Engineer: What is the target?

Analyst: A DUF3885 domain-containing protein from Enterococcus, possibly just one domain of it. The site spans strands, loops and helices, mixing hydrophobic side chains with several aspartates.

Engineer: The target sequence is: MPSSIRNIYMNYHHIASLNDTITYQLVNTEIEDEELRIAHSSKRAKKLVDAAFCNETNIQLIFILPNYFKKKILQRLLLHPQFKIIDSFCTDSWQEYYDRPVTVFVIETFIKNLRLTKLIEGICYQDFPQYRKSTVGIPIIFYNGQKNLLLTIYDDQIADSWSSNPKIQQNLKKKFSSWILH

The starting design, a 65-residue minibinder, is: MVRIYVFLRIVREGDRARVRVYIFVKSTDSDGSYKKYRFYVFKIVPLDDVDDYLRKLLRFILSLA

This is the structural model for those sequences.
């Protein structure tokens, strides 16, 4: 059980309040049509994930499951049943947000086995079930272990990134500068 | 100076509401130093409690100024 990823996750909540996190506005408020606006947000989110995992073959996903979700829900959120749960633990560090402890699952899979576009679309449509593209509205954190990079797509409006490597953050900042909140 | 961005979504689901809010705060002092941090809130509340909950959230946000 890798203690380093558990430590990174346990500090993620704290790290997200630190100065070295980059916040991206996914929503383009100039798009008046709601469904097109959300689709545009999903495309922005996909570009962030693609940049975060450029040249990678594997991806880790961190799922935060409030209430009592069973681990089989992970199979419904992923398109392939072939993934490895590499860590799981309970924590109350999210209790302010959920009024209850959560179970955190860290899974690893090959990127090619993941329908990434569909997963990101599900995150961005979570508040819009009328379009029948939503999935379970739980936080999903994308983790690149080679870059020590966390990327969170919260919904159709906001994403953030953190890395202990400032060059990784600077590369993302340069590439997506027009989306960044200052 | 304090800059606060709030991205709020409230979705009514029967007699309950899903409240999702992302708060980005940047506080810059006169000497150019700054602090920034973020809060993400996801909560399902009864509709009768939404107004009170949002007022408490607003007071929290303003206390960061």

How do they meet?

Analyst: Mainly through three binder strands. All structures and binding changes here are computed rather than measured. Each mutant is compared with the parent, the best design so far.

Engineer: What about K36M+Y40Q? In the binder's third strand, K36 hydrogen-bonds to target N19 and T21, and Y40 rests against target Y154.

Analyst: The mutant is predicted to bind more weakly. Its pose is uncertain, so neither edit can be singled out, though losing the aromatic contact may matter.

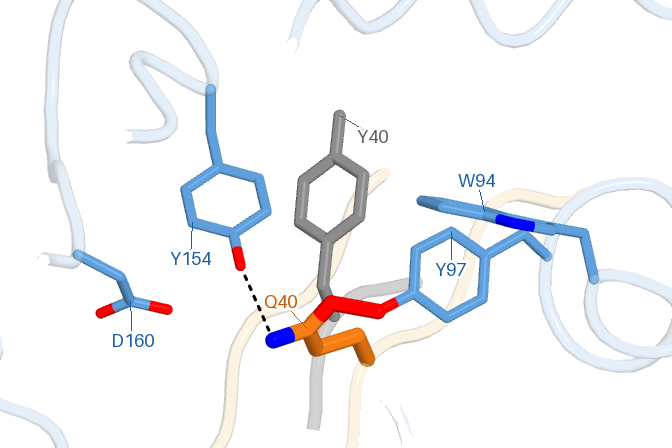
Y40Q near target Y97, Y154 and D160, with the old side chain gray, the new one orange and target residues blue. Here and below, any dashes link polar atoms that lie close in one sampled model; the text goes by what most predictions agree on, which may be fewer bonds.

Engineer: And F7Y? This first-strand phenylalanine sits against target Q25, Q157, I158 and L181.

Analyst: Predicted binding is sharply reduced, with no reliable pose. The added hydroxyl may be hard to accommodate in this partly hydrophobic spot.

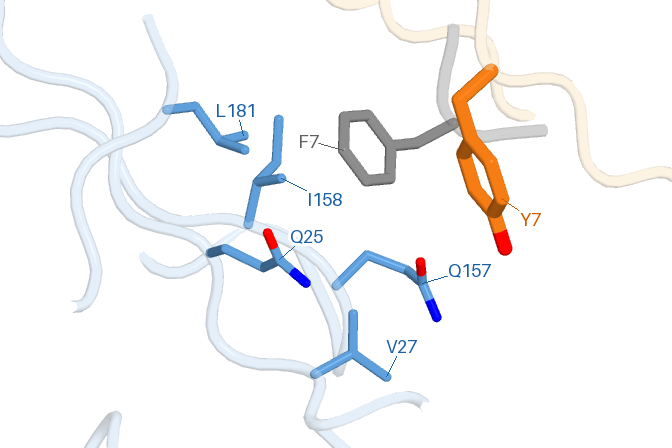
F7Y beside target Q25, Q157, I158 and L181.

Engineer: How does F7I fare against those same neighbors?

Analyst: It comes out far behind in the prediction, also without a trustworthy pose. Isoleucine is hydrophobic, but probably lacks the ring's reach and flat shape.

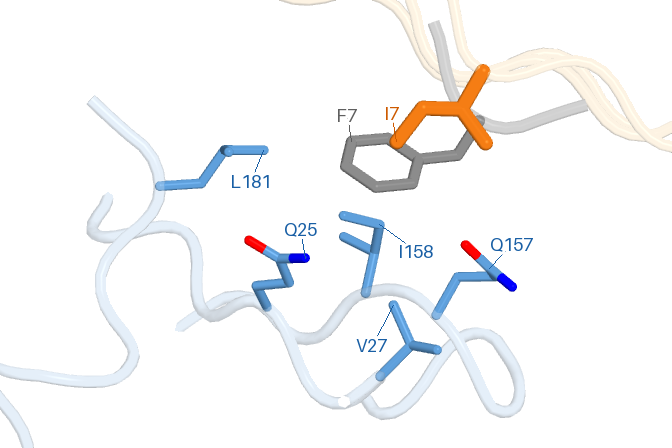
F7I with target Q25, Q157, I158 and L181.

Engineer: Take F7Y+L8T+F24Y+F39L. Beyond F7's contacts, F24 lies against target T23 and L181, while L8 and F39 graze target Q157 and Y97, respectively.

Analyst: The calculation disfavors it, though less heavily than F7Y alone. Y7 hydrogen-bonds to target D155 but leaves Q25 and L181. Y24 also loses target L181, which suggests a cost to uncovering that leucine, although the four edits cannot be separated.

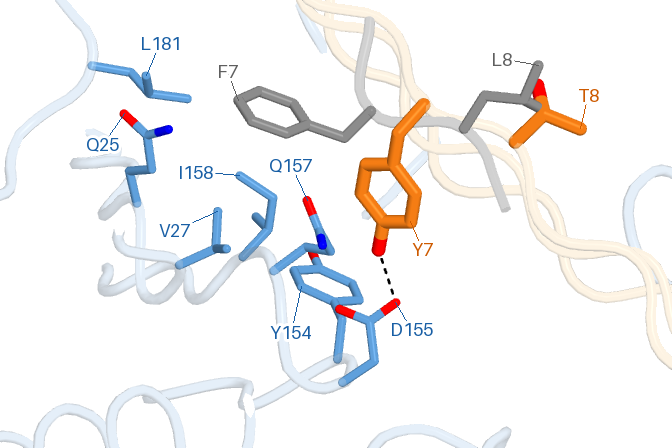
F7Y and L8T near target D155, Q157, I158 and L181.

Engineer: What of L8M+K36L+Y37H+R38H? Alongside the L8 and K36 contacts, Y37 touches target S17. R38 hydrogen-bonds to target A16, L18 and T23 and forms a salt bridge with D160.

Analyst: This is predicted to impair binding severely, and the pose is unresolved. Histidine is shorter than arginine and mostly neutral, so it may not sustain that network, but any of the edits could contribute.

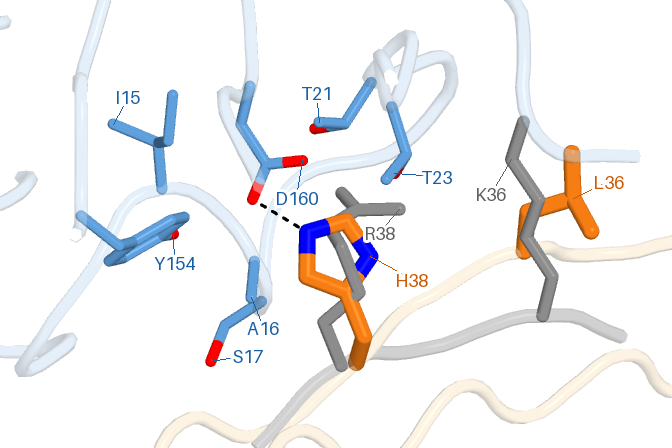
R38H and K36L near target A16, T21, T23 and D160.

Engineer: F42V shrinks a third-strand residue that leans on target Y98. What happens?

Analyst: The mutant is predicted to bind more tightly and becomes the parent. Valine still contacts target Y98. Its branched side chain generally suits strands, which may help, but the contacts alone don't explain the gain.

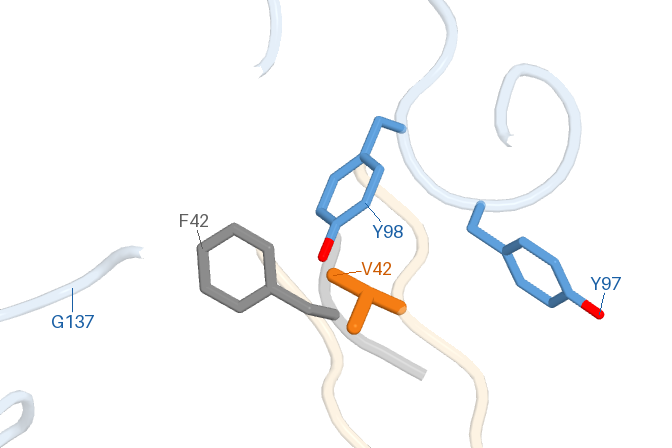
F42V beside target Y97 and Y98.

Engineer: And Y22L+K36T? Y22, in the second strand, hydrogen-bonds to target T23 and D160 and lies against Y154 and I158. K36 now bonds to target S17, N19 and T21.

Analyst: Predicted binding is essentially unchanged, so the parent stays. L22 keeps target Y154 and I158, but both positions lose their hydrogen bonds. New contacts, from binder F24 to target I158 and binder K26 to target T23, may compensate.

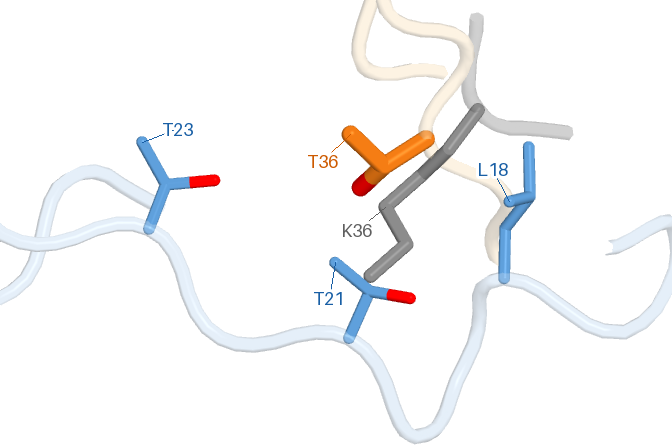
K36T near target L18, T21 and T23, with the old binder superimposed on the new pose.

Engineer: What does F7D do where the ring meets target I158 and L181?

Analyst: It is strongly disfavored by the calculation, and no dependable pose emerges. A short, charged side chain is probably a poor partner for those hydrophobic residues.

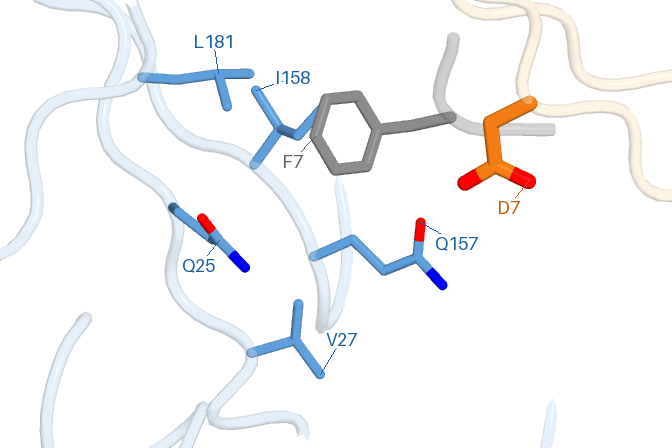
F7D among target Q25, Q157, I158 and L181.

Engineer: Suppose F7Y+Y40D, changing that ring and the one against target Y154?

Analyst: Predicted binding falls steeply, and the placement is uncertain. F7Y was already costly alone, so this says little about aspartate at 40.

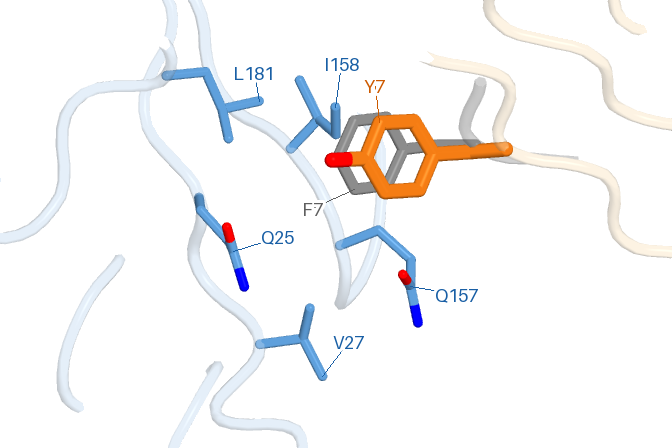
F7Y near target Q25, Q157, I158 and L181.

Engineer: How about K36A+K43R? K36 has its bonds around target N19, and in this parent K43 only brushes target E96.

Analyst: The pair comes out ahead in the prediction and is carried forward. A36 keeps a backbone hydrogen bond to target N19, which needs no long side chain, while R43 lightly touches target Y98 and D99. Binder R38 trades its salt bridge with target D160 for hydrogen bonds to L18, T21 and T23. That rearrangement may help, but neither edit is isolated.

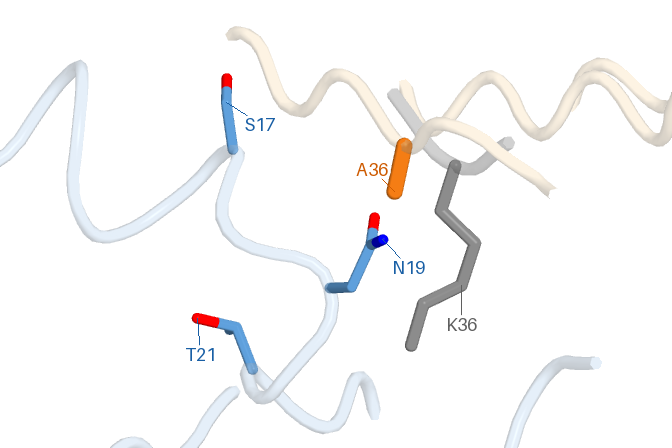
K36A beside target S17, N19 and T21.

Engineer: And F24L, at the second-strand contact with target T23 and L181?

Analyst: The prediction is about level, and F24 stays. Leucine keeps both contacts, and binder K26 gains a hydrogen bond to the backbone of target L181. An aromatic ring seems optional here.

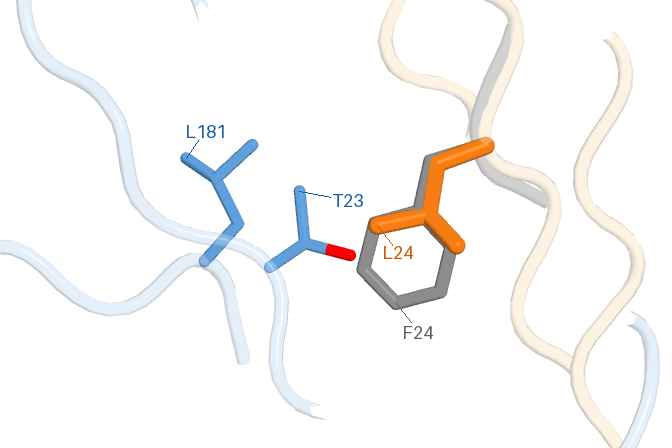
F24L against target T23 and L181.

Engineer: R18K alters a second-strand salt bridge to target D127. How does it compare?

Analyst: Predicted binding hardly moves, so R18 remains. Lysine instead bonds to the backbone of target G137. The bridge may be dispensable because binder R9 and R20 also pair with that aspartate.

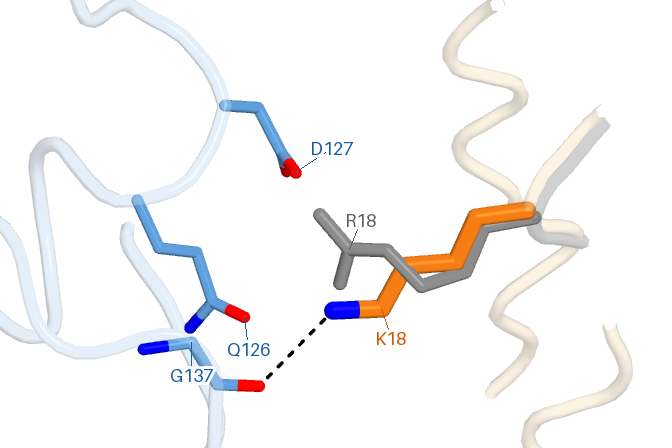
R18K near target Q126, D127 and G137.

Engineer: Consider K26T+Y34R+V41F+A65L. K26 grazes target H182, Y34 touches and backbone-bonds to target N19, and V41 skims target E96 and Y97. A65, at the binder's end, has no lasting contact.

Analyst: These edits are predicted to improve binding, giving a new parent. T26 rests on target H182 and hydrogen-bonds to its backbone, and binder F24 now reaches it too. F41 settles against target Y97, R34 keeps the backbone bond, and L65 stays off the interface. Firmer contact at both edges of the site plausibly explains the shared gain.

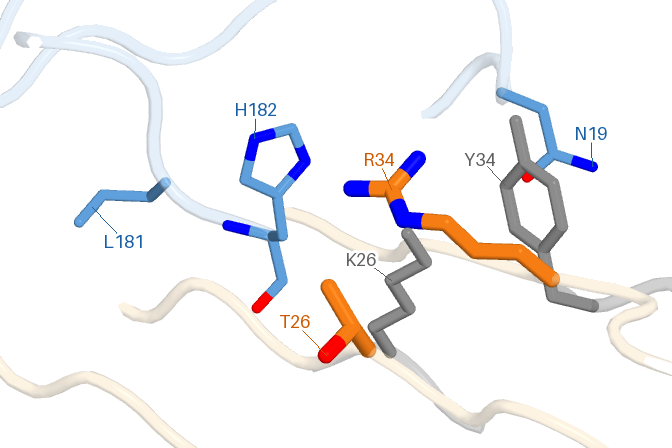
Y34R and K26T with target N19, L181 and H182.

Engineer: What about V11A+R38Y? First-strand V11 touches target D127, and R38 hydrogen-bonds to target T23 and the backbone of A16, L18 and T21.

Analyst: The mutant is predicted to bind much more weakly. A11 scarcely reaches its partner, Y38 bonds to the backbone of target Y12 and H13 instead, and binder A36 loses target N19. Tyrosine probably cannot replace arginine's several hydrogen-bond donors, though V11A may share the cost.

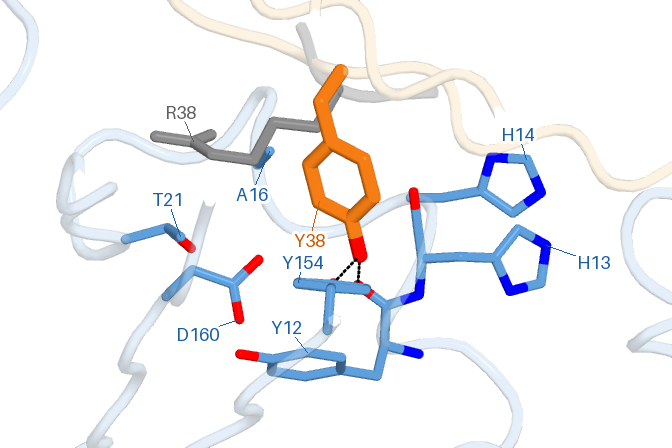
R38Y near target Y12, H13, A16 and T21.

Engineer: And L8A+F24I+R34I+R43K? L8 brushes target Q157, F24 contacts target T23, L181 and H182, and R34 bonds to target N19. R43 now bonds to the backbone of target E96 and Y97.

Analyst: Predicted binding is greatly reduced. A8 changes little, I24 keeps only target T23, and I34 loses steady contact. K43 exchanges those hydrogen bonds for a salt bridge with target D99, and binder T26 loses its bond to target H182. The cost is probably spread across several positions.

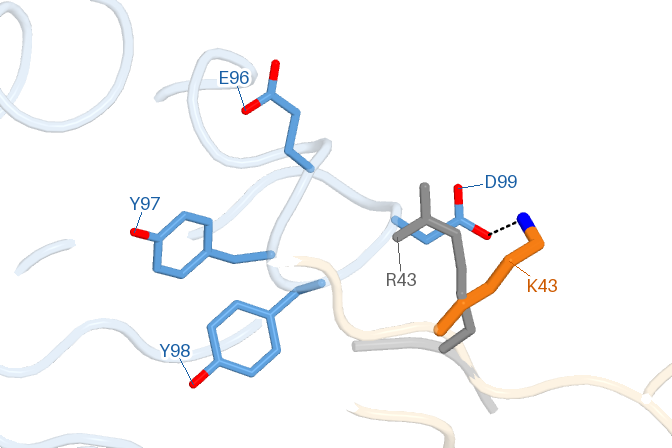
R43K beside target E96, Y97, Y98 and D99.

Engineer: How does F7I do in this parent, where F7 still meets target Q25, Q157, I158 and L181?

Analyst: It lands far behind in the prediction. Isoleucine retains target Q157 and I158 but misses Q25 and L181, supporting the idea that the ring's reach matters. Binder Y5 and R20 also lose hydrogen bonds to target H182 and Q126, respectively.

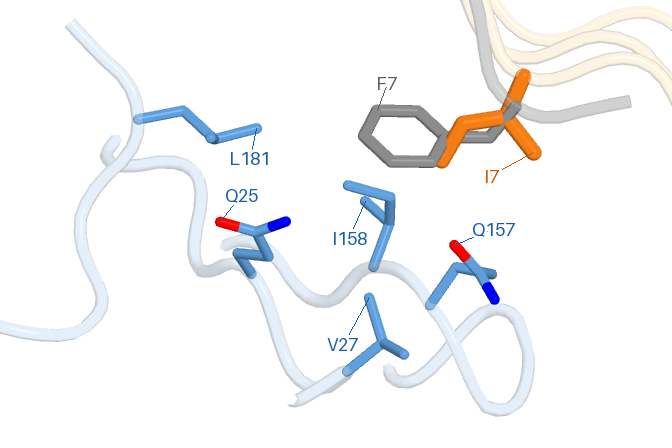
F7I near target Q25, Q157, I158 and L181.

Engineer: Which design is best overall?

Analyst: The one carrying K26T+Y34R+K36A+V41F+F42V+K43R. Together with A65L, these edits give a confidently modelled interface and much tighter predicted binding than the start.

Its sequence is: MVRIYVFLRIVREGDRARVRVYIFVTSTDSDGSRKAYRFYFVRIVPLDDVDDYLRKLLRFILSLL

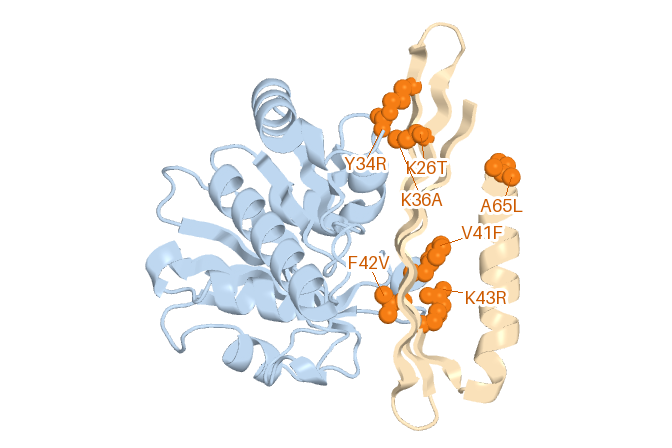
The final complex, with the target pale blue, the binder pale orange and side chains that differ from the start as orange spheres.

Engineer: So what does this target want from a binder?

Analyst: The predictions favor phenylalanine at binder position 7, spanning target Q25, Q157, I158 and L181, and a hydrophobic residue at 24 that reaches target L181, either phenylalanine or leucine. Binder R9 and R20 complement the acidic patch of target D127, D155 and D156, though neither is varied. Binder Y22 and Y40 cover target Y154, and R38 supplies hydrogen bonds around target A16 to T23.

At the edges, the calculation favors valine at 42 beside target Y98. Within combinations, it also favors binder T26 against target H182, A36 by target N19, F41 on target Y97 and R43 along the neighboring backbone.

The predictions argue against tyrosine, isoleucine or aspartate at 7. Less certainly, since those edits come in groups, they discourage replacing R38 or Y40, or putting tyrosine or isoleucine at 24.